Designing a minibinder against a Chondromyces copper-binding protein

The target is a copper-binding protein from Chondromyces, or possibly one domain of it.

Target sequence: MRAVFLVLFVSILCGGCERGPSAENSQKTPPAISSSAPRRTVRGVVKALPASRASVAIAHEEIPDYMKAMTMDFEVARPALLEGIKVGDTVSFTFVEAPGYRLVIEALEAAPATP

Starting binder sequence: GSEEEVYEDEGFILFIRPYVDDEGPAAYVMLRDKKKEMYIPIRFKSEEEARRFMRKVRDRRREVREFYREYNDIDLLEEFLEKIKRQ

Folding the sequences together gives this model.
């Protein structure tokens, strides 16, 4: 029951007033990724789809001032984002950098090979 | 994840990101510039090779730190790290 400490520690001590009167307190996830964190929309080719569908390997184009072209394993916010996606597909996807240097896809769709 | 998976320094961090593609499992060591907030990948054929590289960097950490402090350029640091990889 050690996990219970952590939950109690967080849920009780952080509130100023009523712990965010309109906030969602019982969900345990900290505010997921801040709405102010930069989002980037890029294109790439799906290189691997792990069975869990919790992530996807994408050979993405260079992301200016952020990341050179490479194949990177991206976490996906929801497995449903990968419905209908196959290895070899070109996709357009939107991701954000979450705490811990995690790259999380929040939106993804198949895209024409090139405009 | 252990000390072999992450190396953090004042101005940059290195961390392993394994991945799988149509040729099988592989890995990057991601070099992240803390000030510019950008990434440069260093590709390895396997997670084990990436871990071996991380040990080399840790063993030479003073040299790596002094290099980055002197040149303050993430692309030059990448070149230096590529030399370590080959040795």
């Amino acid at each position: 029951m050690r996990a219970v400490f952590l939950v109690l520690f967080v849920s009780i001590l952080c509130g100023g007033c009523e712990r965010g009167p309109s906030a969602e307190n019982s969900q345990k996830t900290p505010p997921a990724i801040s709405s102010s964190a930069p989002r980037r929309t890029v294109r790439g080719v799906v290189k691997a789809l792990p069975a869990s569908r919790a992530s996807v390997a994408i050979a993405h184009e260079e992301i200016p001032d952020y990341m050179k072209a490479m194949t990177m394993d991206f976490e996906v916010a929801r497995p449903a984002l990968l419905e209908g996606i196959k290895v070899g597909d070109t996709v357009s996807f939107t991701f954000v950098e979450a705490p811990g240097y995690r790259l999380v896809i929040e939106a993804l769709e198949a895209a024409p090979a090139t405009p | 994840g252990s000390e072999e998976e992450v190396y953090e320094d004042e101005g940059f961090i290195l961390f392993i990101r394994p991945y799988v593609d149509d040729e099988g499992p592989a890995a990057y060591v991601m070099l992240r510039d803390k000030k510019k907030e950008m990434y440069i990948p260093i590709r390895f054929k396997s997670e084990e090779e990436a871990r071996r590289f991380m040990r080399k960097v840790r063993d030479r950490r003073r040299e790596v730190r002094e290099f980055y402090r002197e040149y303050n350029d993430i692309d030059l640091l990448e070149e230096f790290l590529e030399k370590i990889k080959r040795q």

All structures and binding outcomes described here are computational predictions, and none has been measured.

1. With Glu37Phe/Ile40Tyr, in the binder's fourth strand, predicted affinity is far lower than for the starting design. Originally, binder Glu37 only grazes target Tyr66, and binder Ile40 has no consistent partner. The variant cannot be placed reliably on the target, so the effect of each new aromatic ring is unclear.

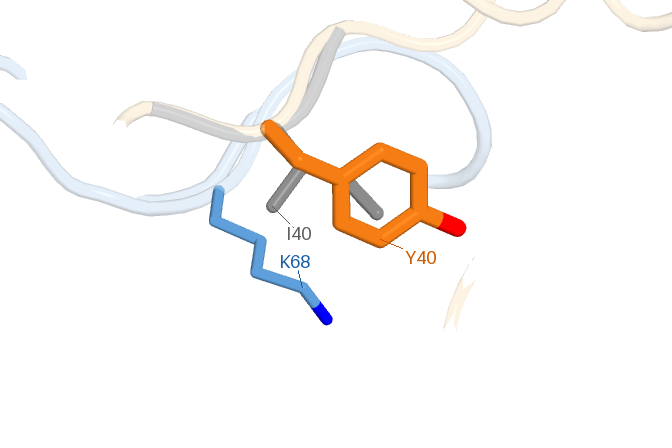
Ile40Tyr is laid onto the earlier design's pose near target Lys68, with the old side chain gray, the new one orange and the target's residues blue. In every panel, a dashed line is a polar contact in that particular model; a bond that most other predictions lack is treated as absent in the text.

2. The Ile13Tyr/Tyr39Phe variant is predicted to bind more weakly. Binder position 13, in the second strand, rests against target Tyr101 either way. In the fourth strand, Phe39 keeps the backbone hydrogen bond to target Tyr66 and the packing against target Tyr66, Met67 and Glu97, but lacks the hydroxyl that bonds to Glu97. That loss is a plausible cause, although the two mutations are not tested separately.

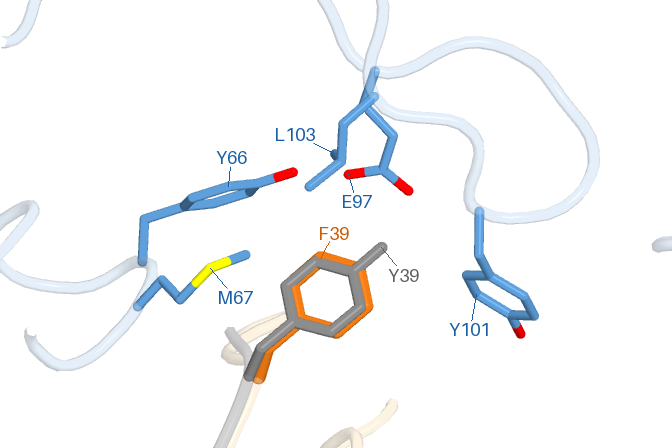
Tyr39Phe is shown with target Tyr66, Met67, Glu97, Tyr101 and Leu103.

3. Glu37Met lowers predicted affinity. The methionine only brushes target Tyr66 and Glu97, so its hydrophobic side chain seems to gain little. Elsewhere, binder Tyr19 leaves target Thr71, and binder Asp22 loses its salt bridge to target Lys47.

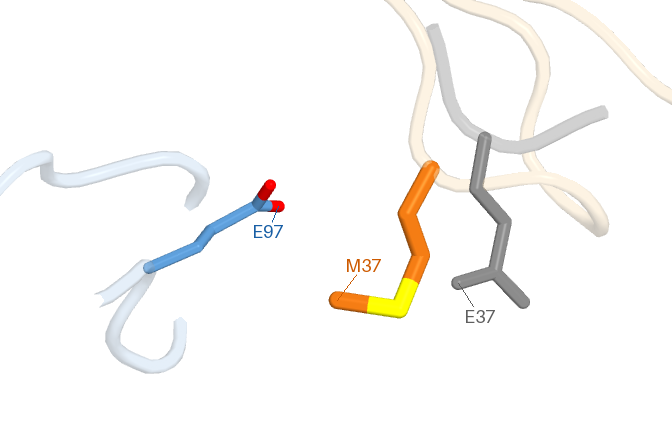
Glu37Met is shown beside target Glu97.

4. Asp22Glu, in a binder loop, leaves predicted affinity about the same. Both acids form a salt bridge with target Lys47, suggesting that this pairing tolerates an extra methylene group. The mutation is not carried forward.

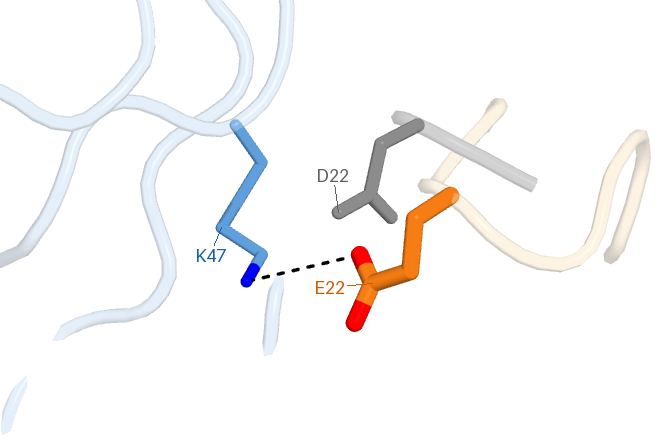
Asp22Glu is shown with target Lys47.

5. With Tyr39Gln, the binder is predicted to bind more weakly. Glutamine makes backbone hydrogen bonds with target Tyr66 and Lys68, bonds additionally to Tyr66 and still touches target Met67. It gives up the ring's packing against target Tyr66 and Glu97, along with the hydrogen bond to Glu97. Contacts elsewhere are both gained and lost, but the new polar bonds appear not to replace what tyrosine supplies.

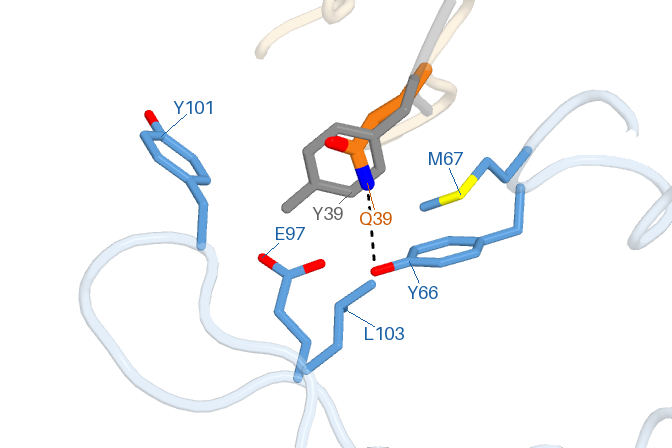
Tyr39Gln is shown among target Tyr66, Met67, Glu97, Tyr101 and Leu103.

6. Asp21Gln gives lower predicted affinity. Neither residue at this binder loop position holds a contact with the target. However, the binder settles differently, separating its Tyr19 from target Thr71 and its Asp22 from target Lys47, so the cost is probably indirect.

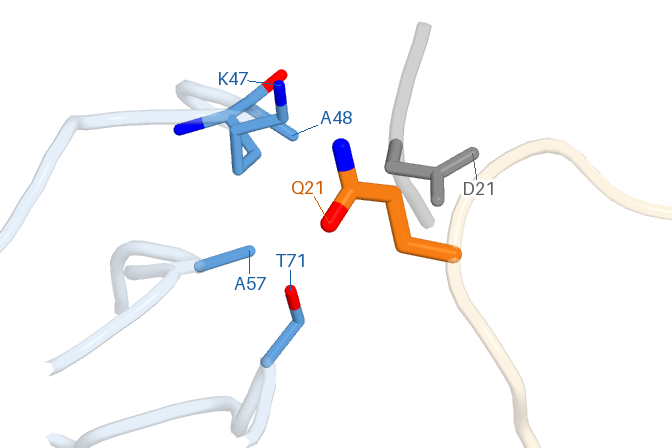
Asp21Gln is shown with target Lys47, Ala48, Ala57 and Thr71.

7. For Asp21Gly, predicted affinity is essentially unchanged. Glycine also makes no lasting contact with the target. The aspartate side chain therefore looks dispensable, and loss of its charge is unlikely to explain the glutamine result. The starting design remains the best design so far.

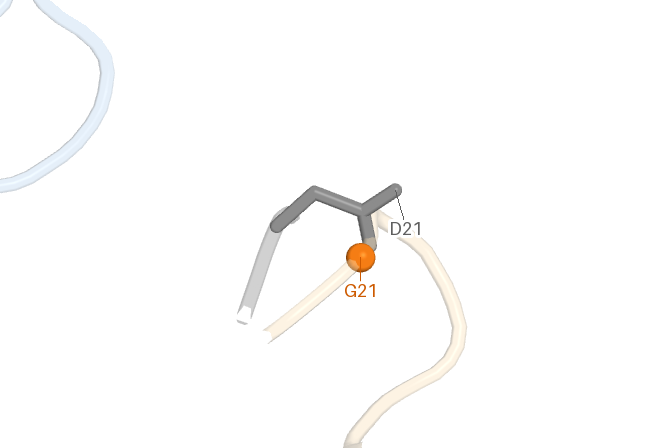
Asp21Gly is shown with the old binder laid onto the new pose and no target residue near enough to draw.

8. Arg32Ser, in the binder's third strand, is predicted to bind far more weakly. Arginine forms a salt bridge with target Glu97 and lies against target Tyr101, whereas the serine variant has no dependable bound arrangement. A short, neutral side chain presumably supplies neither the reach nor the charge.

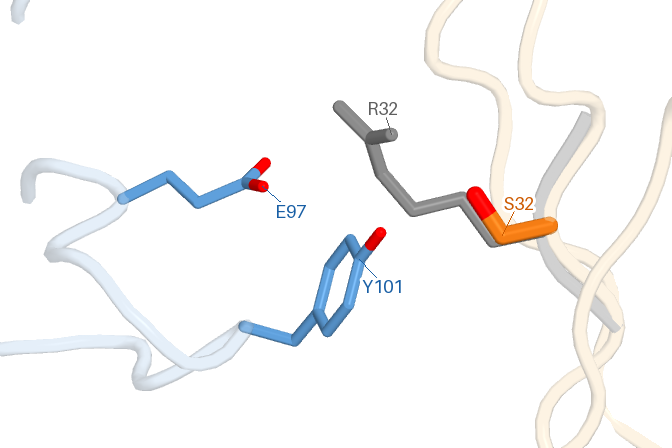
Arg32Ser is laid onto the earlier design's pose beside target Glu97 and Tyr101.

9. Tyr28Glu, also in the third strand, sharply lowers predicted affinity. Tyrosine lies against target Met70 and hydrogen-bonds to the backbone of target Thr71, while glutamate scarcely reaches Met70. The binder moves, losing the contacts of its Tyr19 and Asp22. A carboxylate is probably a poor substitute for a ring beside a nonpolar methionine.

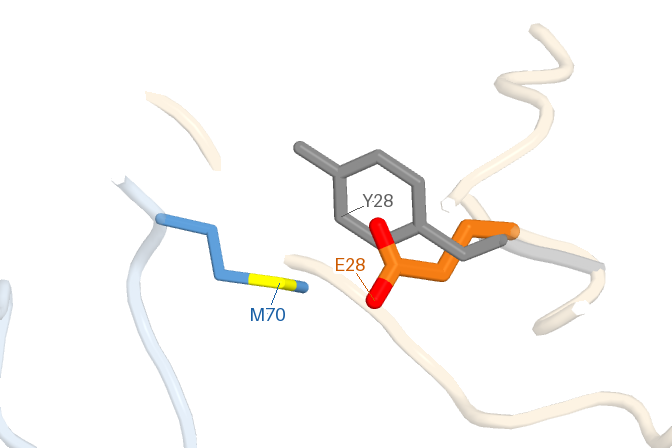
Tyr28Glu is shown near target Met70, with the old binder laid onto the new pose.

10. With Phe15Leu, in the binder's second strand, predicted affinity is higher. Both side chains sit against target Tyr101, and binder Met30 loses its contact with target Met72. The smaller leucine may fit the target's ring better, though the contacts do not establish this. This variant becomes the best design so far.

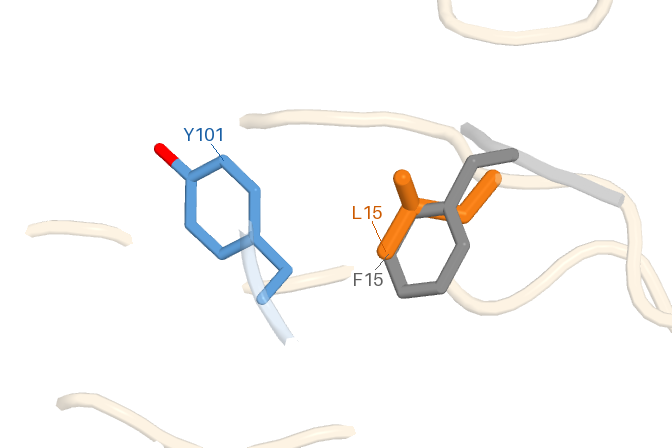
Phe15Leu is shown beside target Tyr101.

11. Adding Asp9Glu, in the first strand, gives a variant predicted to bind far more tightly. Neither acid engages the target consistently, but the binder repositions. Its Val6 and Met30 now meet target Tyr101, and its Tyr28 reaches target Met72. In exchange, binder Met30 leaves target Met67 and Met70, and binder Arg32 leaves target Tyr101. The gain may come from this repacking, although why the mutation prompts it is unclear. The best design so far now carries Asp9Glu/Phe15Leu.

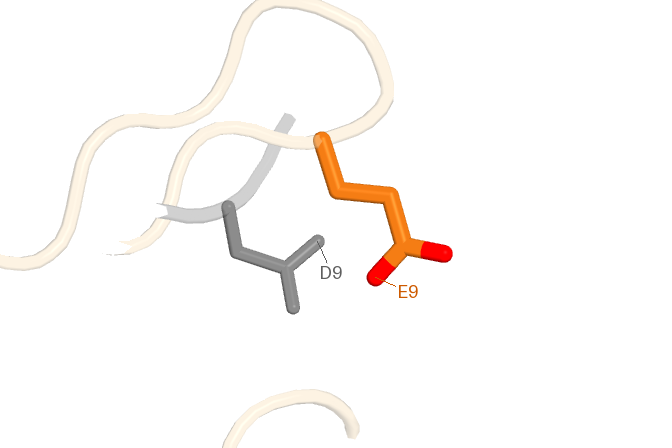
Asp9Glu is shown with no target residue close enough to draw.

12. Glu78Ser, in the binder's second helix, makes little difference to predicted affinity. A salt bridge with target Lys68 gives way to simple packing against that lysine, so the charge at this position seems optional. Glu78 is retained.

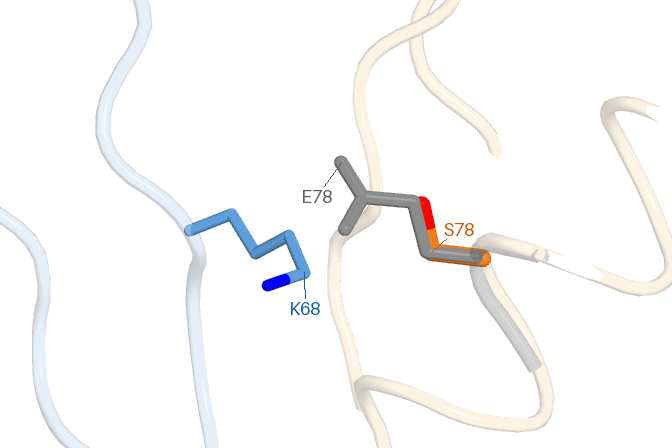
Glu78Ser is shown with target Lys68.

13. For Glu78Ile, predicted affinity is far lower. Isoleucine does not maintain contact with target Lys68, and nearby binder Ile74 loses target Asp65 and Tyr66, although binder Arg32 regains target Tyr101. Since serine is tolerated, the likelier problem is that a branched, nonpolar side chain disturbs how the helix meets the target.

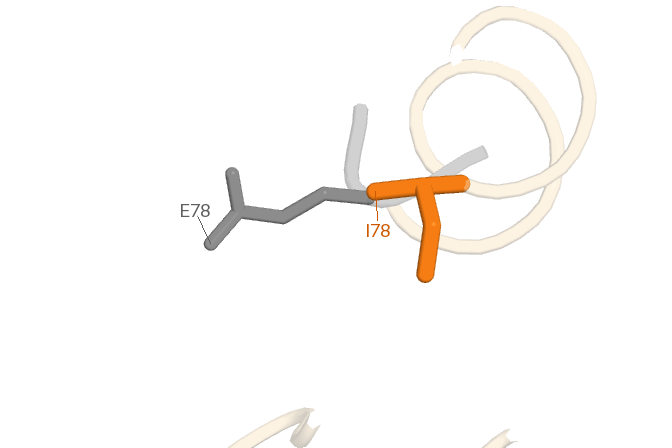
Glu78Ile is shown with the old binder laid onto the new pose and no target residue within drawing range.

14. The Arg17Ile variant is predicted to bind more weakly. From the binder's second strand, arginine donates a hydrogen bond to the backbone of target Tyr101. The isoleucine side chain cannot do so and finds no other regular partner, which probably explains the decline.

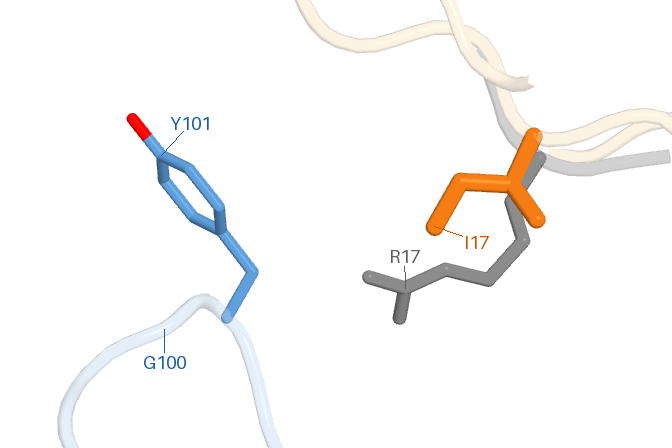
Arg17Ile is shown with target Gly100 and Tyr101.

15. Glu37Asn greatly lowers predicted affinity. In the best design so far, binder Glu37 rests on target Tyr66, close to the like charge of target Glu97. Asparagine removes that repulsion but only skims target Arg40, Asp65 and Tyr66. The binder reorients and, despite some new contacts, loses those gained with Asp9Glu. Neutralizing this position is evidently not enough.

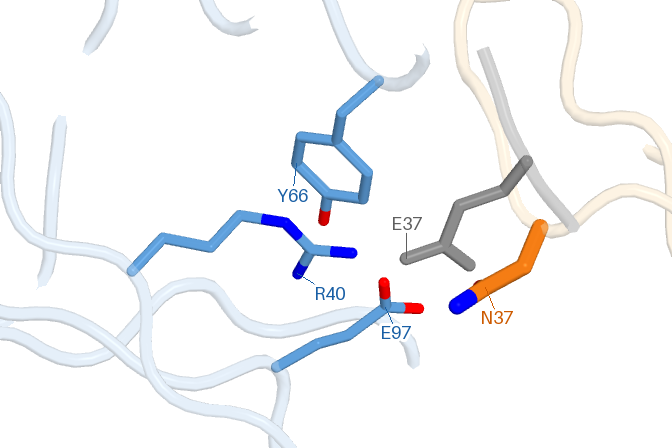
Glu37Asn is shown with target Arg40, Tyr66 and Glu97.

16. With Met30Ile, in the third strand, the binder is predicted to bind much more weakly. Binder positions 30 and 6 both lose contact with target Tyr101, and binder Glu37 comes away from target Tyr66. Both residues are hydrophobic, so methionine's length and flexibility probably matter here.

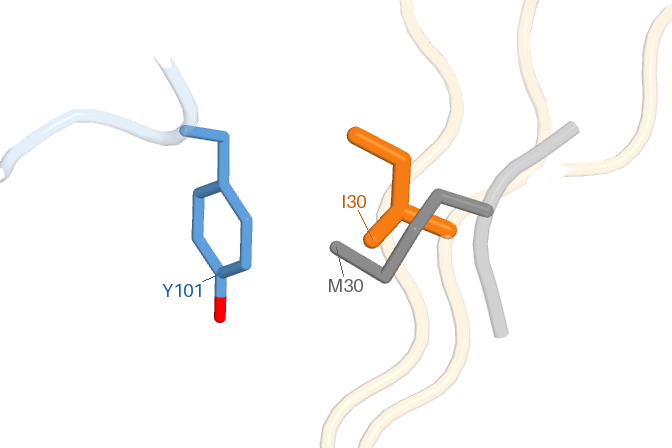
Met30Ile is shown beside target Tyr101.

17. Tyr28Glu/Glu37Arg gives far lower predicted affinity. Beforehand, binder Tyr28 lies across target Met70 and Met72, and binder Glu37 against target Tyr66; afterwards, the complex cannot be modelled with confidence. Tyr28Glu alone is very damaging in the starting design and may be enough to explain this, leaving the arginine's effect unknown.

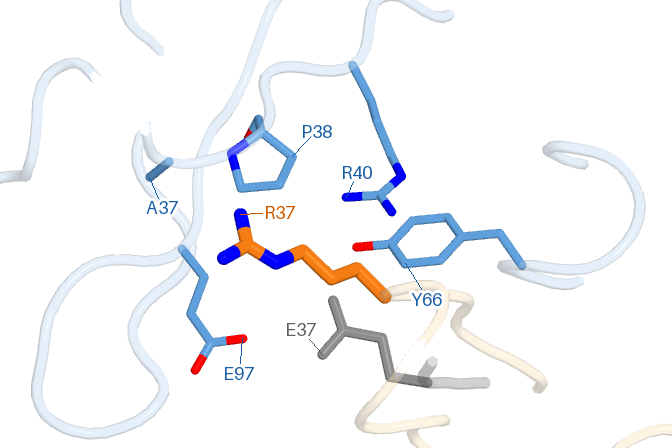
Glu37Arg is laid onto the earlier design's pose near target Ala37, Pro38, Arg40, Tyr66 and Glu97.

18. The Arg32Tyr/Pro41Lys variant is predicted to bind far more weakly. It replaces the binder arginine that pairs with target Glu97 and the fourth-strand proline that nestles against target Lys68 and Met70. No reliable binding geometry emerges. Losing the salt bridge or placing a positive charge near target Lys68 could each contribute.

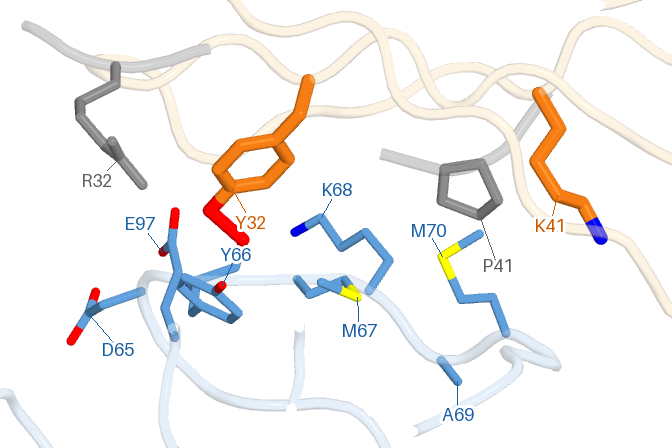
Arg32Tyr/Pro41Lys is shown with target Asp65 through Met70 and Glu97.

19. With Glu37Thr/Met38Phe, predicted affinity is higher. Binder Thr37 keeps the contact with target Tyr66 without placing a negative charge by target Glu97. Binder Phe38 lies against target Asp65, where methionine only grazes Asp65 and Tyr66. Binder Tyr39 also recovers its packing and hydrogen bond with target Glu97. Either mutation or both could be responsible, and both are kept.

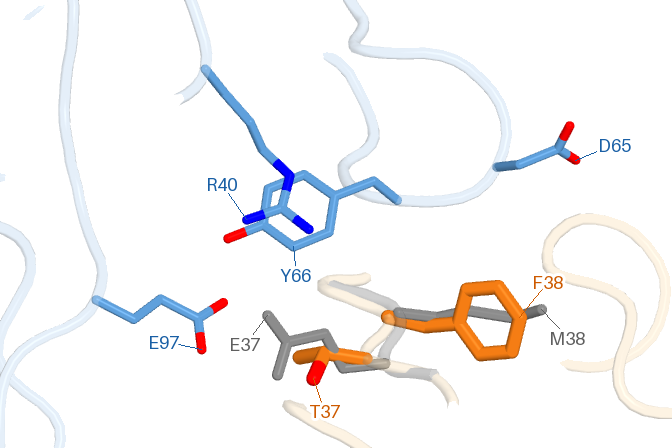
Glu37Thr/Met38Phe is shown with target Arg40, Asp65, Tyr66 and Glu97.

The best design overall carries Asp9Glu/Phe15Leu/Glu37Thr/Met38Phe. Its predicted affinity is far higher than that of the starting design, and its interface is modelled with confidence.

Final binder sequence: GSEEEVYEEEGFILLIRPYVDDEGPAAYVMLRDKKKTFYIPIRFKSEEEARRFMRKVRDRRREVREFYREYNDIDLLEEFLEKIKRQ

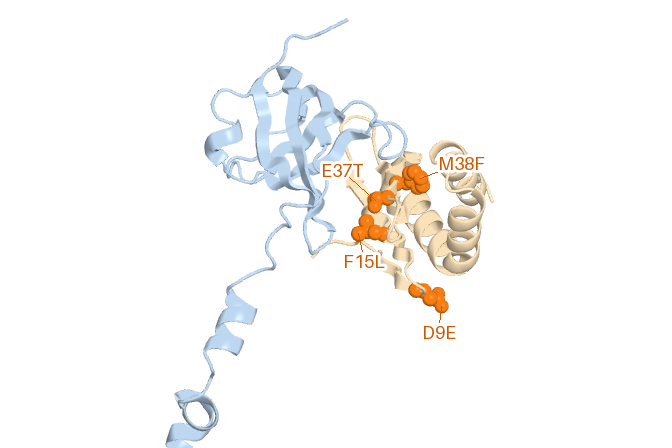
The final complex is shown with the target pale blue, the binder pale orange and the side chains that differ from the start as orange spheres.

Against this target, the predictions favor a binder sheet that presents well-fitted hydrophobic side chains. Binder Val6, Ile13, Leu15 and Met30 gather around target Tyr101, with leucine preferred to phenylalanine at 15 and methionine to isoleucine at 30. Binder Tyr28 covers target Met70 and Met72, and binder Pro41 meets target Lys68 and Met70. Tyrosine suits binder position 39, where the backbone pairs with the target loop at Tyr66 and Lys68 while the side chain packs and hydrogen-bonds to target Glu97.

Among polar contacts, the predictions favor arginine at binder positions 32 and 17, facing target Glu97 and the backbone of target Tyr101 respectively. Either acid serves at binder position 22 opposite target Lys47, and glutamate or serine serves at 78 opposite target Lys68. Binder Thr37 and Phe38 are favored as a pair, and binder Glu9 is favored without a direct contact.

The predictions argue against shortening Arg32 to serine, putting an acid at binder position 28, glutamine at 21 or 39, methionine or asparagine at 37, and isoleucine at 17, 30 or 78.